Shaping a minibinder against a HepT-like protein

The target is a HepT-like domain-containing protein from Syntrophorhabdus sp. PtaB.Bin047, and the sequence used here may cover just one domain of it.

Target sequence: MLAPSLDVQIELDRIQKECEKLRRSHELFLAETNTETKEAYGSMMALVLHGVYAGIERVLRDIVRYFDGQLPVGSDWHAKLLVRACNPNPGVREAVISERTAAELGNLRSFSRLVESIYQSSLDFNRVSSMSERALNVVPAVINEIEGFTQSKHGPDL

The site is mostly helical. One stretch of the target is rich in charge, with Lys17, Glu18, Glu20, Lys21 and Arg24. Another runs from acidic Glu36 and Glu39 into a largely nonpolar surface around Ala40, Tyr41, Met44 and Leu47, with a loop bearing Tyr119 at the edge. The binder is a 64-residue miniprotein that meets this site with the first two of its three helices and the loop between them.

Starting binder: SRLSILKGVLKILEKGESDEMIEEIIFDFAVALGFIPYDDDYTFEEKIRALRELIRRLEEEERQ

This is the structural model for those sequences.
Amino acid sequence: MLAPSLDVQIELDRIQKECEKLRRSHELFLAETNTETKEAYGSMMALVLHGVYAGIERVLRDIVRYFDGQLPVGSDWHAKLLVRACNPNPGVREAVISERTAAELGNLRSFSRLVESIYQSSLDFNRVSSMSERALNVVPAVINEIEGFTQSKHGPDL
Amino acid sequence: SRLSILKGVLKILEKGESDEMIEEIIFDFAVALGFIPYDDDYTFEEKIRALRELIRRLEEEERQ
Repeated sequence: MLAPSLDVQIELDRIQKECEKLRRSHELFLAETNTETKEAYGSMMALVLHGVYAGIERVLRDIVRYFDGQLPVGSDWHAKLLVRACNPNPGVREAVISERTAAELGNLRSFSRLVESIYQSSLDFNRVSSMSERALNVVPAVINEIEGFTQSKHGPDL
Repeated sequence: SRLSILKGVLKILEKGESDEMIEEIIFDFAVALGFIPYDDDYTFEEKIRALRELIRRLEEEERQ
């Protein structure tokens, strides 16, 4: 599919909703003083953070697959996807995201893998809180850059 | 622990101060961790009852 503006925008709207969930759970985590309640907010915040990153990666994956014809291969394909997305593919498409955004997403990806399908009670919730703050700062930039990409004219149709 | 996390979740819901967004996060979290099954037909109260029942069972298991 040419990443039709509607389909990508639907996913971006979902990411925005997840980002607001992240903001709210982060606020409640910071304000909470009861140990059990704070740990619950921390665990929920970690799951939401994972979902935010996974949503962004899914959008980037779909765009790269559509324009480039295939995804990076190998066990490190997730990291290669970010590299691919922040670089133009000559004659096919411009960069989807900036290098700065890709670097922040790489940090977020590395942390998000630690959360994936692991025991939440073993997490350092202060670190989850710090990563959530960084995610809240970068997600608007990611959305703007992807929206800019989908709204401008691109190389030859595939 | 799983029980400690679940008790914290229930405390959040029982405060009555949670909004719909927080409730959605809580139930997505419980489903993702396998604490309750996914079911779009469940009402909020049915989901709360399921969480309370799970907590009761885990407490009983701790007593041997």

Every structure and binding effect described here is computed, and none is measured. At each step, a script makes a few replacements in the best design so far, the incumbent, and the variant is compared with it. Replaced residues always belong to the binder.

Step 1. Ile12 to Lys, in the first helix, comes with Glu24 to Asp and Ile26 to Leu in the second. Ile12 rests against the target's Thr37 and Tyr41, Glu24 forms a salt bridge with its Lys21, and Ile26 touches its Met44. Predicted binding is reduced, and the starting design remains the incumbent. The variant has no reliable placement on the target. A charge in the nonpolar niche of Ile12 is a plausible cause, though the shorter acid and the reshaped side chain at 26 could also matter.

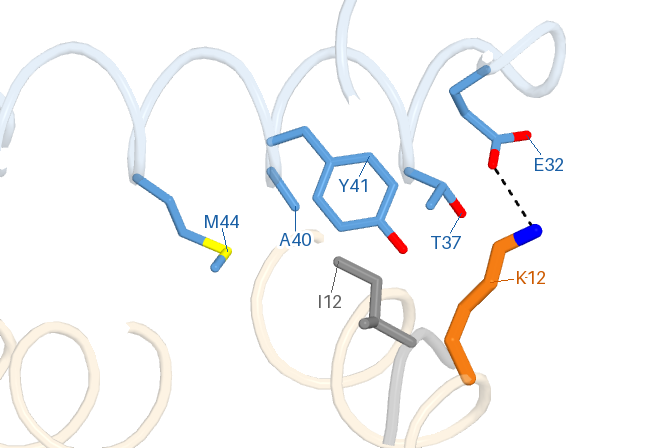
Ile12 to Lys near the target's Thr37, Tyr41 and Met44, with the old side chain in gray, the new one in orange and target residues in blue. Each close-up shows one of several predicted models, with close polar atoms joined by dashes; the text goes by what most predictions agree on, which may be fewer bonds.

Step 2. The replacements are Met21 to Tyr, Tyr42 to Asp and Ala50 to Lys. Met21, in the second helix, lies along the target's Glu20, Lys21 and Arg24, while Tyr42 in a loop and Ala50 in the third helix make no lasting contact. This variant is a poorer predicted binder and is dropped. Its position on the target is uncertain, so contacts cannot tell us whether the trouble lies at the interface or within the binder's own fold.

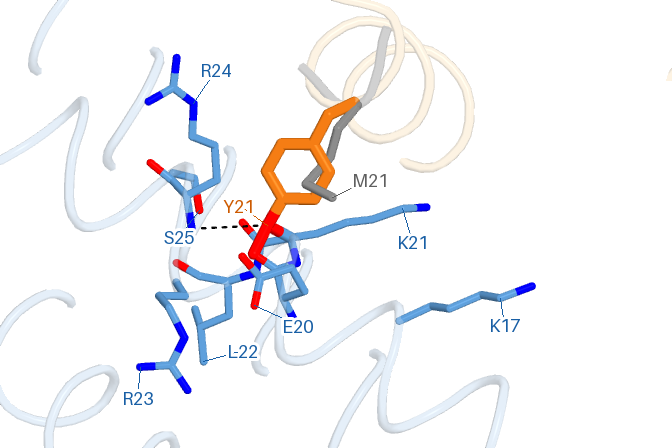
Met21 to Tyr beside the target's Lys17, Glu20, Lys21 and Arg24.

Step 3. Ile5 to Thr changes a first-helix residue that grazes the target's Ala40 and Ser43. With it come Asp28 to Glu, at a salt bridge to the target's Lys21, and Ala32 to Val, against its Leu47. Predicted binding is essentially unchanged, so the incumbent stays. Thr5 keeps the same light touch, and Glu28 keeps the bridge but comes close to the like-charged target Glu18. Val32 only brushes Leu47. Elsewhere, binder Phe29 gains contact with target Ile118, and binder Lys15 loses its bridge to target Glu32. Small gains and losses may cancel.

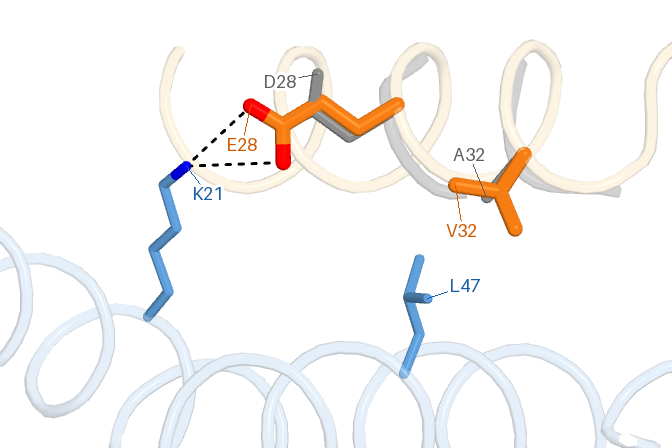
Asp28 to Glu and Ala32 to Val, with the target's Lys21 and Leu47.

Step 4. Lys11 to Asn alters a first-helix partner of the target's Glu36, and Ile26 to Met alters a neighbor of its Met44. The pair is expected to reduce affinity and is not kept. No dependable complex emerges. Asparagine cannot make the salt bridge that lysine does, and flexible methionine may fit less snugly than isoleucine. Both variants that replace Ile26 fare worse, although each carries other changes.

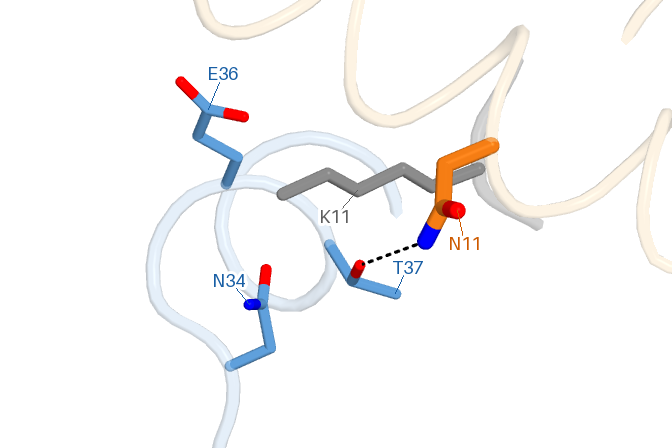
Lys11 to Asn near the target's Asn34, Glu36 and Thr37.

Step 5. Ser4 to Lys and Gly8 to Ala fall in the first helix, and Arg49 to Glu in the third, clear of the target. Ser4 lightly touches the target's Glu36 and Glu39, and Gly8 skims its Glu36, Thr37 and Ala40. Predicted affinity is about the same, and the incumbent holds. Lys4 forms a salt bridge with Glu39, both Lys4 and Ala8 lean on Glu36, and Glu49 stays out of contact. However, the binder's Lys11 and Lys15 lose their bridges to target Glu36 and Glu32, which may offset the gains.

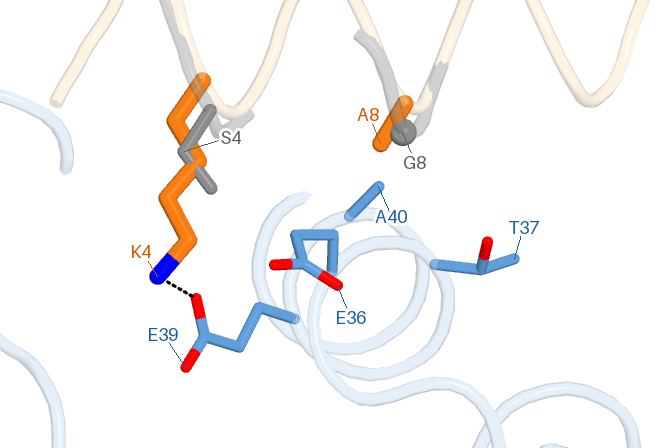
Gly8 to Ala and Ser4 to Lys, facing the target's Glu36, Thr37, Glu39 and Ala40.

Step 6. This step combines Ile5 to Gln, Ile22 to Phe and Asp28 to Tyr. Ile5 sits loosely by the target's Ala40 and Ser43, Ile22 in the second helix nestles against its Arg24 and Leu28, and Asp28 pairs with its Lys21. Predicted affinity is much lower, and the variant is discarded. The model cannot settle on a binding arrangement. Two bulky rings may crowd the second helix's face, and tyrosine gives up the charge that suits Lys21, but the glutamine could share the blame.

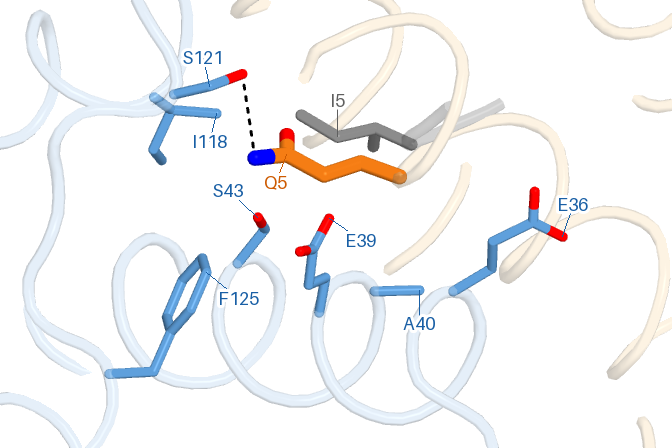
Ile5 to Gln among the target's Glu39, Ala40, Ser43 and Ile118.

Step 7. Ser4 to Ala and Val9 to Arg both act on lightly engaged first-helix positions, with Ser4 near the target's Glu36 and Glu39 and Val9 just reaching its Ala40. The result is a poorer predicted binder, leaving the incumbent in place. There is no trustworthy pose to inspect. Position 9 points toward a largely nonpolar surface, where arginine's charge would probably be hard to accommodate.

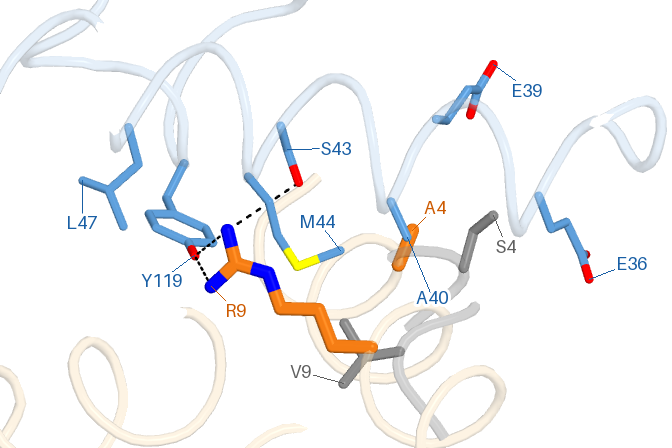
Val9 to Arg and Ser4 to Ala, with the target's Glu36, Glu39, Ala40 and Met44.

Step 8. The same two positions change, this time Ser4 to Lys and Val9 to Met, again starting from faint contacts with the target's Glu36, Glu39 and Ala40. Predicted binding is improved, and this variant becomes the incumbent. Lys4 bridges to Glu39 and Met9 reaches the target's Met44. The binder's Arg2, Ile5 and Ile22 gain contacts with target Tyr119, Ser43 and Tyr41 respectively, while its Phe29 leaves Met44 and its Ala32 leaves Leu47. Since Lys4 brings no net gain in step 5, the long, uncharged methionine is a likely contributor, though the two may work together.

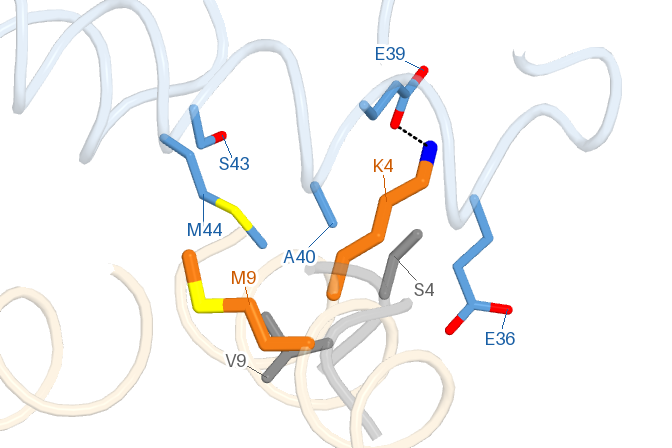
Ser4 to Lys and Val9 to Met, with the target's Glu39, Ala40 and Met44.

Step 9. Ile25 to Arg and Phe29 to Tyr sit a turn apart on the second helix. Ile25 is tucked against the target's Lys21, Met44 and Val48, and Phe29 against its Leu47. These replacements are expected to reduce affinity sharply, and neither is retained. The variant finds no convincing position on the target. Arginine would bring a large positive group into a mostly nonpolar spot beside a lysine, and tyrosine's hydroxyl might lack a partner.

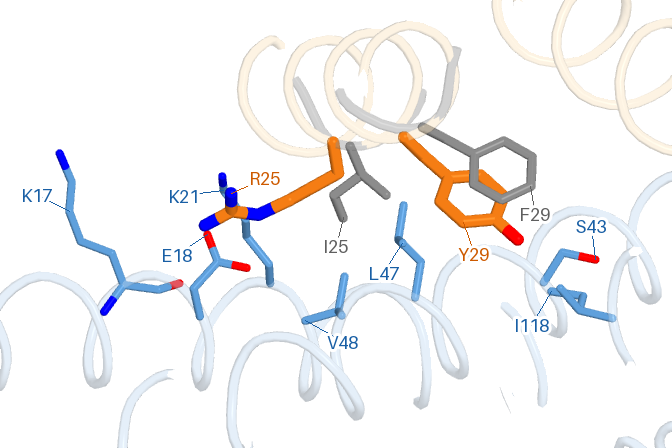
Ile25 to Arg and Phe29 to Tyr, with the variant laid onto the earlier design's pose near the target's Lys21, Leu47 and Val48.

Step 10. Asp19 to Asn and Asp28 to Asn each swap an acid for its neutral amide. Asp19, in the loop before the second helix, forms a salt bridge with the target's Arg24, and Asp28 does so with its Lys21. Predicted binding is greatly reduced, so both aspartates stay. The bound arrangement becomes uncertain. Because the side chains hardly change shape, lost charge is the likeliest explanation, although the pair cannot show which acid matters more.

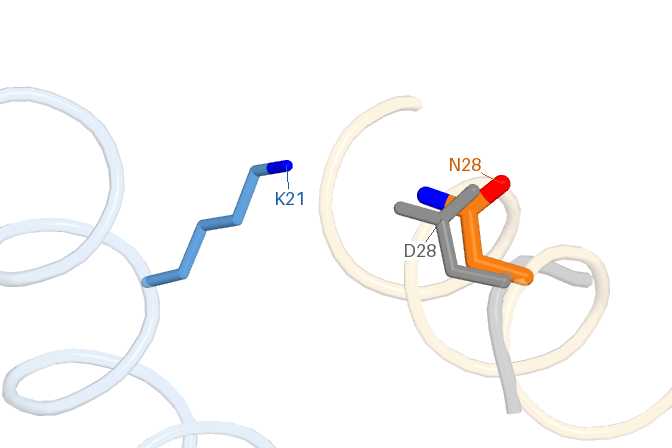
Asp28 to Asn beside the target's Lys21.

Step 11. Lys4 to Tyr and Gly8 to His put rings on the first helix, where Lys4 bridges to the target's Glu39 and Gly8 skims its Glu36 and Ala40. The modelled interface deteriorates, and the incumbent stands. Tyr4 lies against both glutamates and hydrogen-bonds to Glu39, while His8 presses on Glu36 and Ala40. Extra contact is evidently not enough. The hydrogen bond may be a poor trade for the salt bridge, or histidine may be too large for the gap.

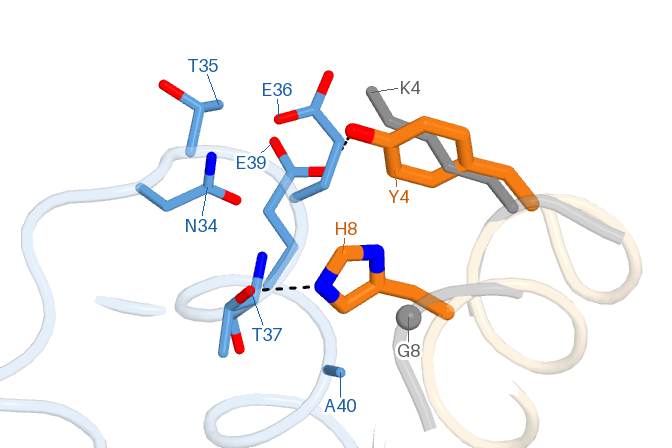
Gly8 to His and Lys4 to Tyr against the target's Glu36, Glu39 and Ala40.

Step 12. Gly8 to Ala returns, at that same light contact with the target's Glu36 and Ala40, now alongside Asp40 to Glu in a binder loop away from the interface. Predicted affinity is higher, and both replacements carry forward. Ala8 sits against Glu36, the binder's Ile22 gains contact with target Met44, and Glu40 remains unengaged. Alanine favors a helix more than glycine does and may fill the small gap neatly. Its presence in the neutral step 5 suggests that any benefit depends on the surrounding sequence, and the loop change may help too.

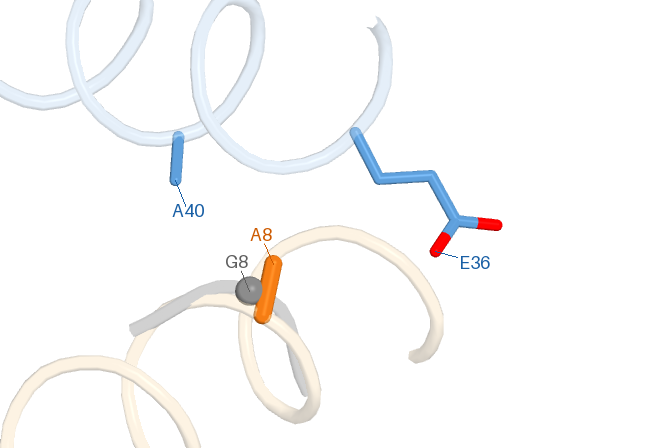
Gly8 to Ala next to the target's Glu36 and Ala40.

Step 13. Met21 to Tyr comes with Glu23 to Gln in the second helix and Ile36 to Ala in a loop. Of the old residues, only Met21 touches the target, at Glu20, Lys21 and Arg24. The variant is a better predicted binder and takes over as incumbent. Tyr21 keeps those neighbors and extends to the target's Lys17, perhaps because a broad ring lies well across long charged side chains. Gln23 and Ala36 stay out of contact, and binder Glu24 stops nestling against Lys21. The same tyrosine appears in step 2, so the setback there probably reflects its companions or the earlier background.

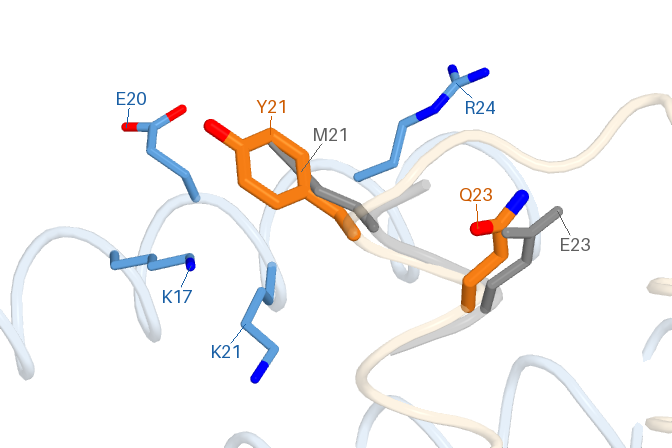
Met21 to Tyr and Glu23 to Gln, with the target's Lys17, Glu20, Lys21 and Arg24.

Step 14. Ile5 to Gln and Ile12 to Thr make the first helix more polar. At this point Ile5 leans on the target's Glu39, and Ile12 on its Thr37 and Tyr41. Predicted affinity falls steeply, and both isoleucines are kept. Gln5 hydrogen-bonds to the target's Ser43, which binder Met9 now also touches, but Thr12 only grazes Thr37, Ala40 and Met44. The target's Tyr41 loses both residue 12 and binder Ile22, and binder Tyr21 slips off Lys17. Together with step 1, this suggests that position 12 needs nonpolar bulk, though Gln5 also features in both of its steps' large declines.

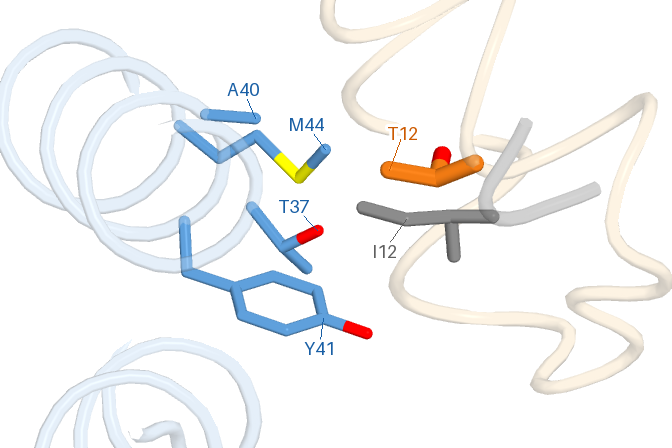
Ile12 to Thr facing the target's Thr37, Ala40, Tyr41 and Met44.

Step 15. Ile25 to Ala and Ala32 to Leu redistribute bulk along the second helix, joined by Ala50 to Lys in the third. Ile25 touches the target's Lys21, Met44 and Val48, while neither alanine has a steady partner. The modelled interface improves, and all three replacements enter the incumbent. Ala25 retains only Met44, Leu32 reaches the target's Leu47, and Lys50 makes no steady contact. Binder Glu24 settles against Lys21 again, although Tyr21 loses Lys17 and Arg24, and Asp28 nears the like-charged target Glu18. A smaller residue at 25 may let the helix reseat while leucine anchors its far end, but neither is tested alone.

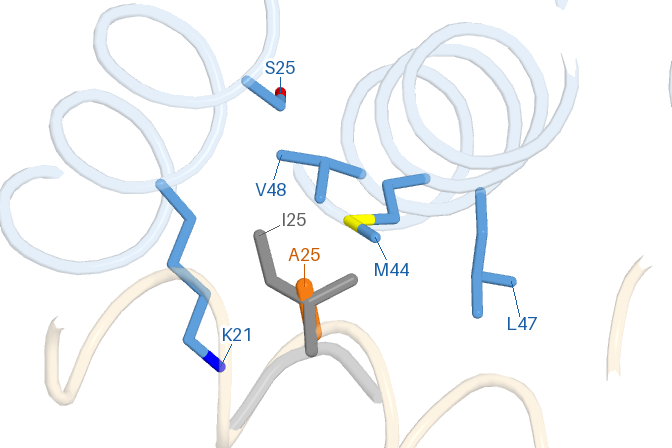
Ile25 to Ala near the target's Lys21, Met44 and Val48.

Step 16. Arg2 to Leu changes a first-helix residue lying against the target's Tyr119. It comes with Leu33 to Val and Lys47 to Tyr, in the second and third helices, where neither old residue steadily touches the target. Predicted binding is strongly reduced, and the incumbent is retained. Leu2 still meets Tyr119, the other two remain unengaged, and binder Ile5 loses contact with target Glu39. These modest shifts do not explain so large a drop. Arginine may suit the aromatic ring better, or the other replacements may disturb the binder's fold.

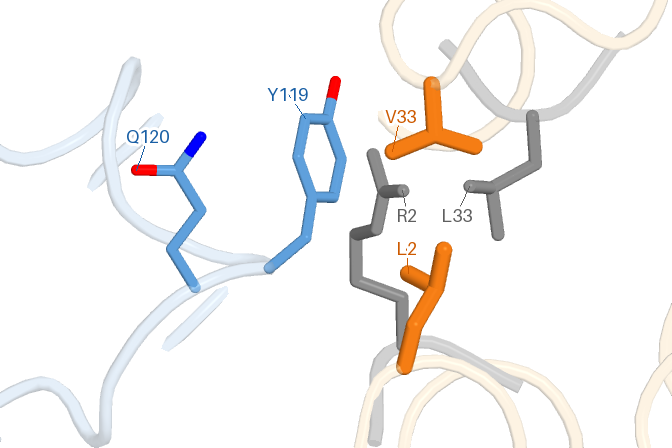
Arg2 to Leu and Leu33 to Val, with the target's Tyr119 and Gln120.

The best design overall is the one from step 15, which combines the replacements of steps 8, 12, 13 and 15. It is a far better predicted binder than the starting design, and its interface is modelled with confidence.

Final binder: SRLKILKAMLKILEKGESDEYIQEAIFDFAVLLGFAPYDEDYTFEEKIRKLRELIRRLEEEERQ

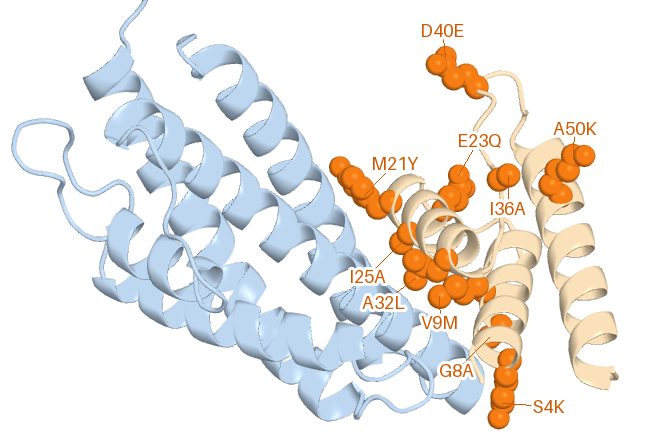
The final complex, with the target in pale blue, the binder in pale orange and side chains that differ from the start as orange spheres.

The predictions favor a nonpolar center on the binder. Met9, Ile22, Ala25 and Ile26 gather around the target's Met44, Ile12 and Ile22 cover its Tyr41, and Phe29 and Leu32 meet its Leu47. Positions 9 and 32 appear to welcome longer nonpolar side chains, while alanine serves at 8 and 25.

Around that center, the predictions favor complementary charge: binder Lys4 toward the target's Glu36 and Glu39, Asp19 toward its Arg24, and acids at 24 and 28 toward its Lys21, with Glu24 also reaching Lys17. Binder Tyr21 can lie across the charged stretch, and Arg2 against target Tyr119 is worth keeping.

Because the replacements come in groups, the warnings are tentative. Predicted binding suffers in variants with arginine at binder positions 9 or 25, a polar or charged residue at 12, glutamine at 5, rings at 4, 8 or 22, or neutral residues in place of the aspartates at 19 and 28.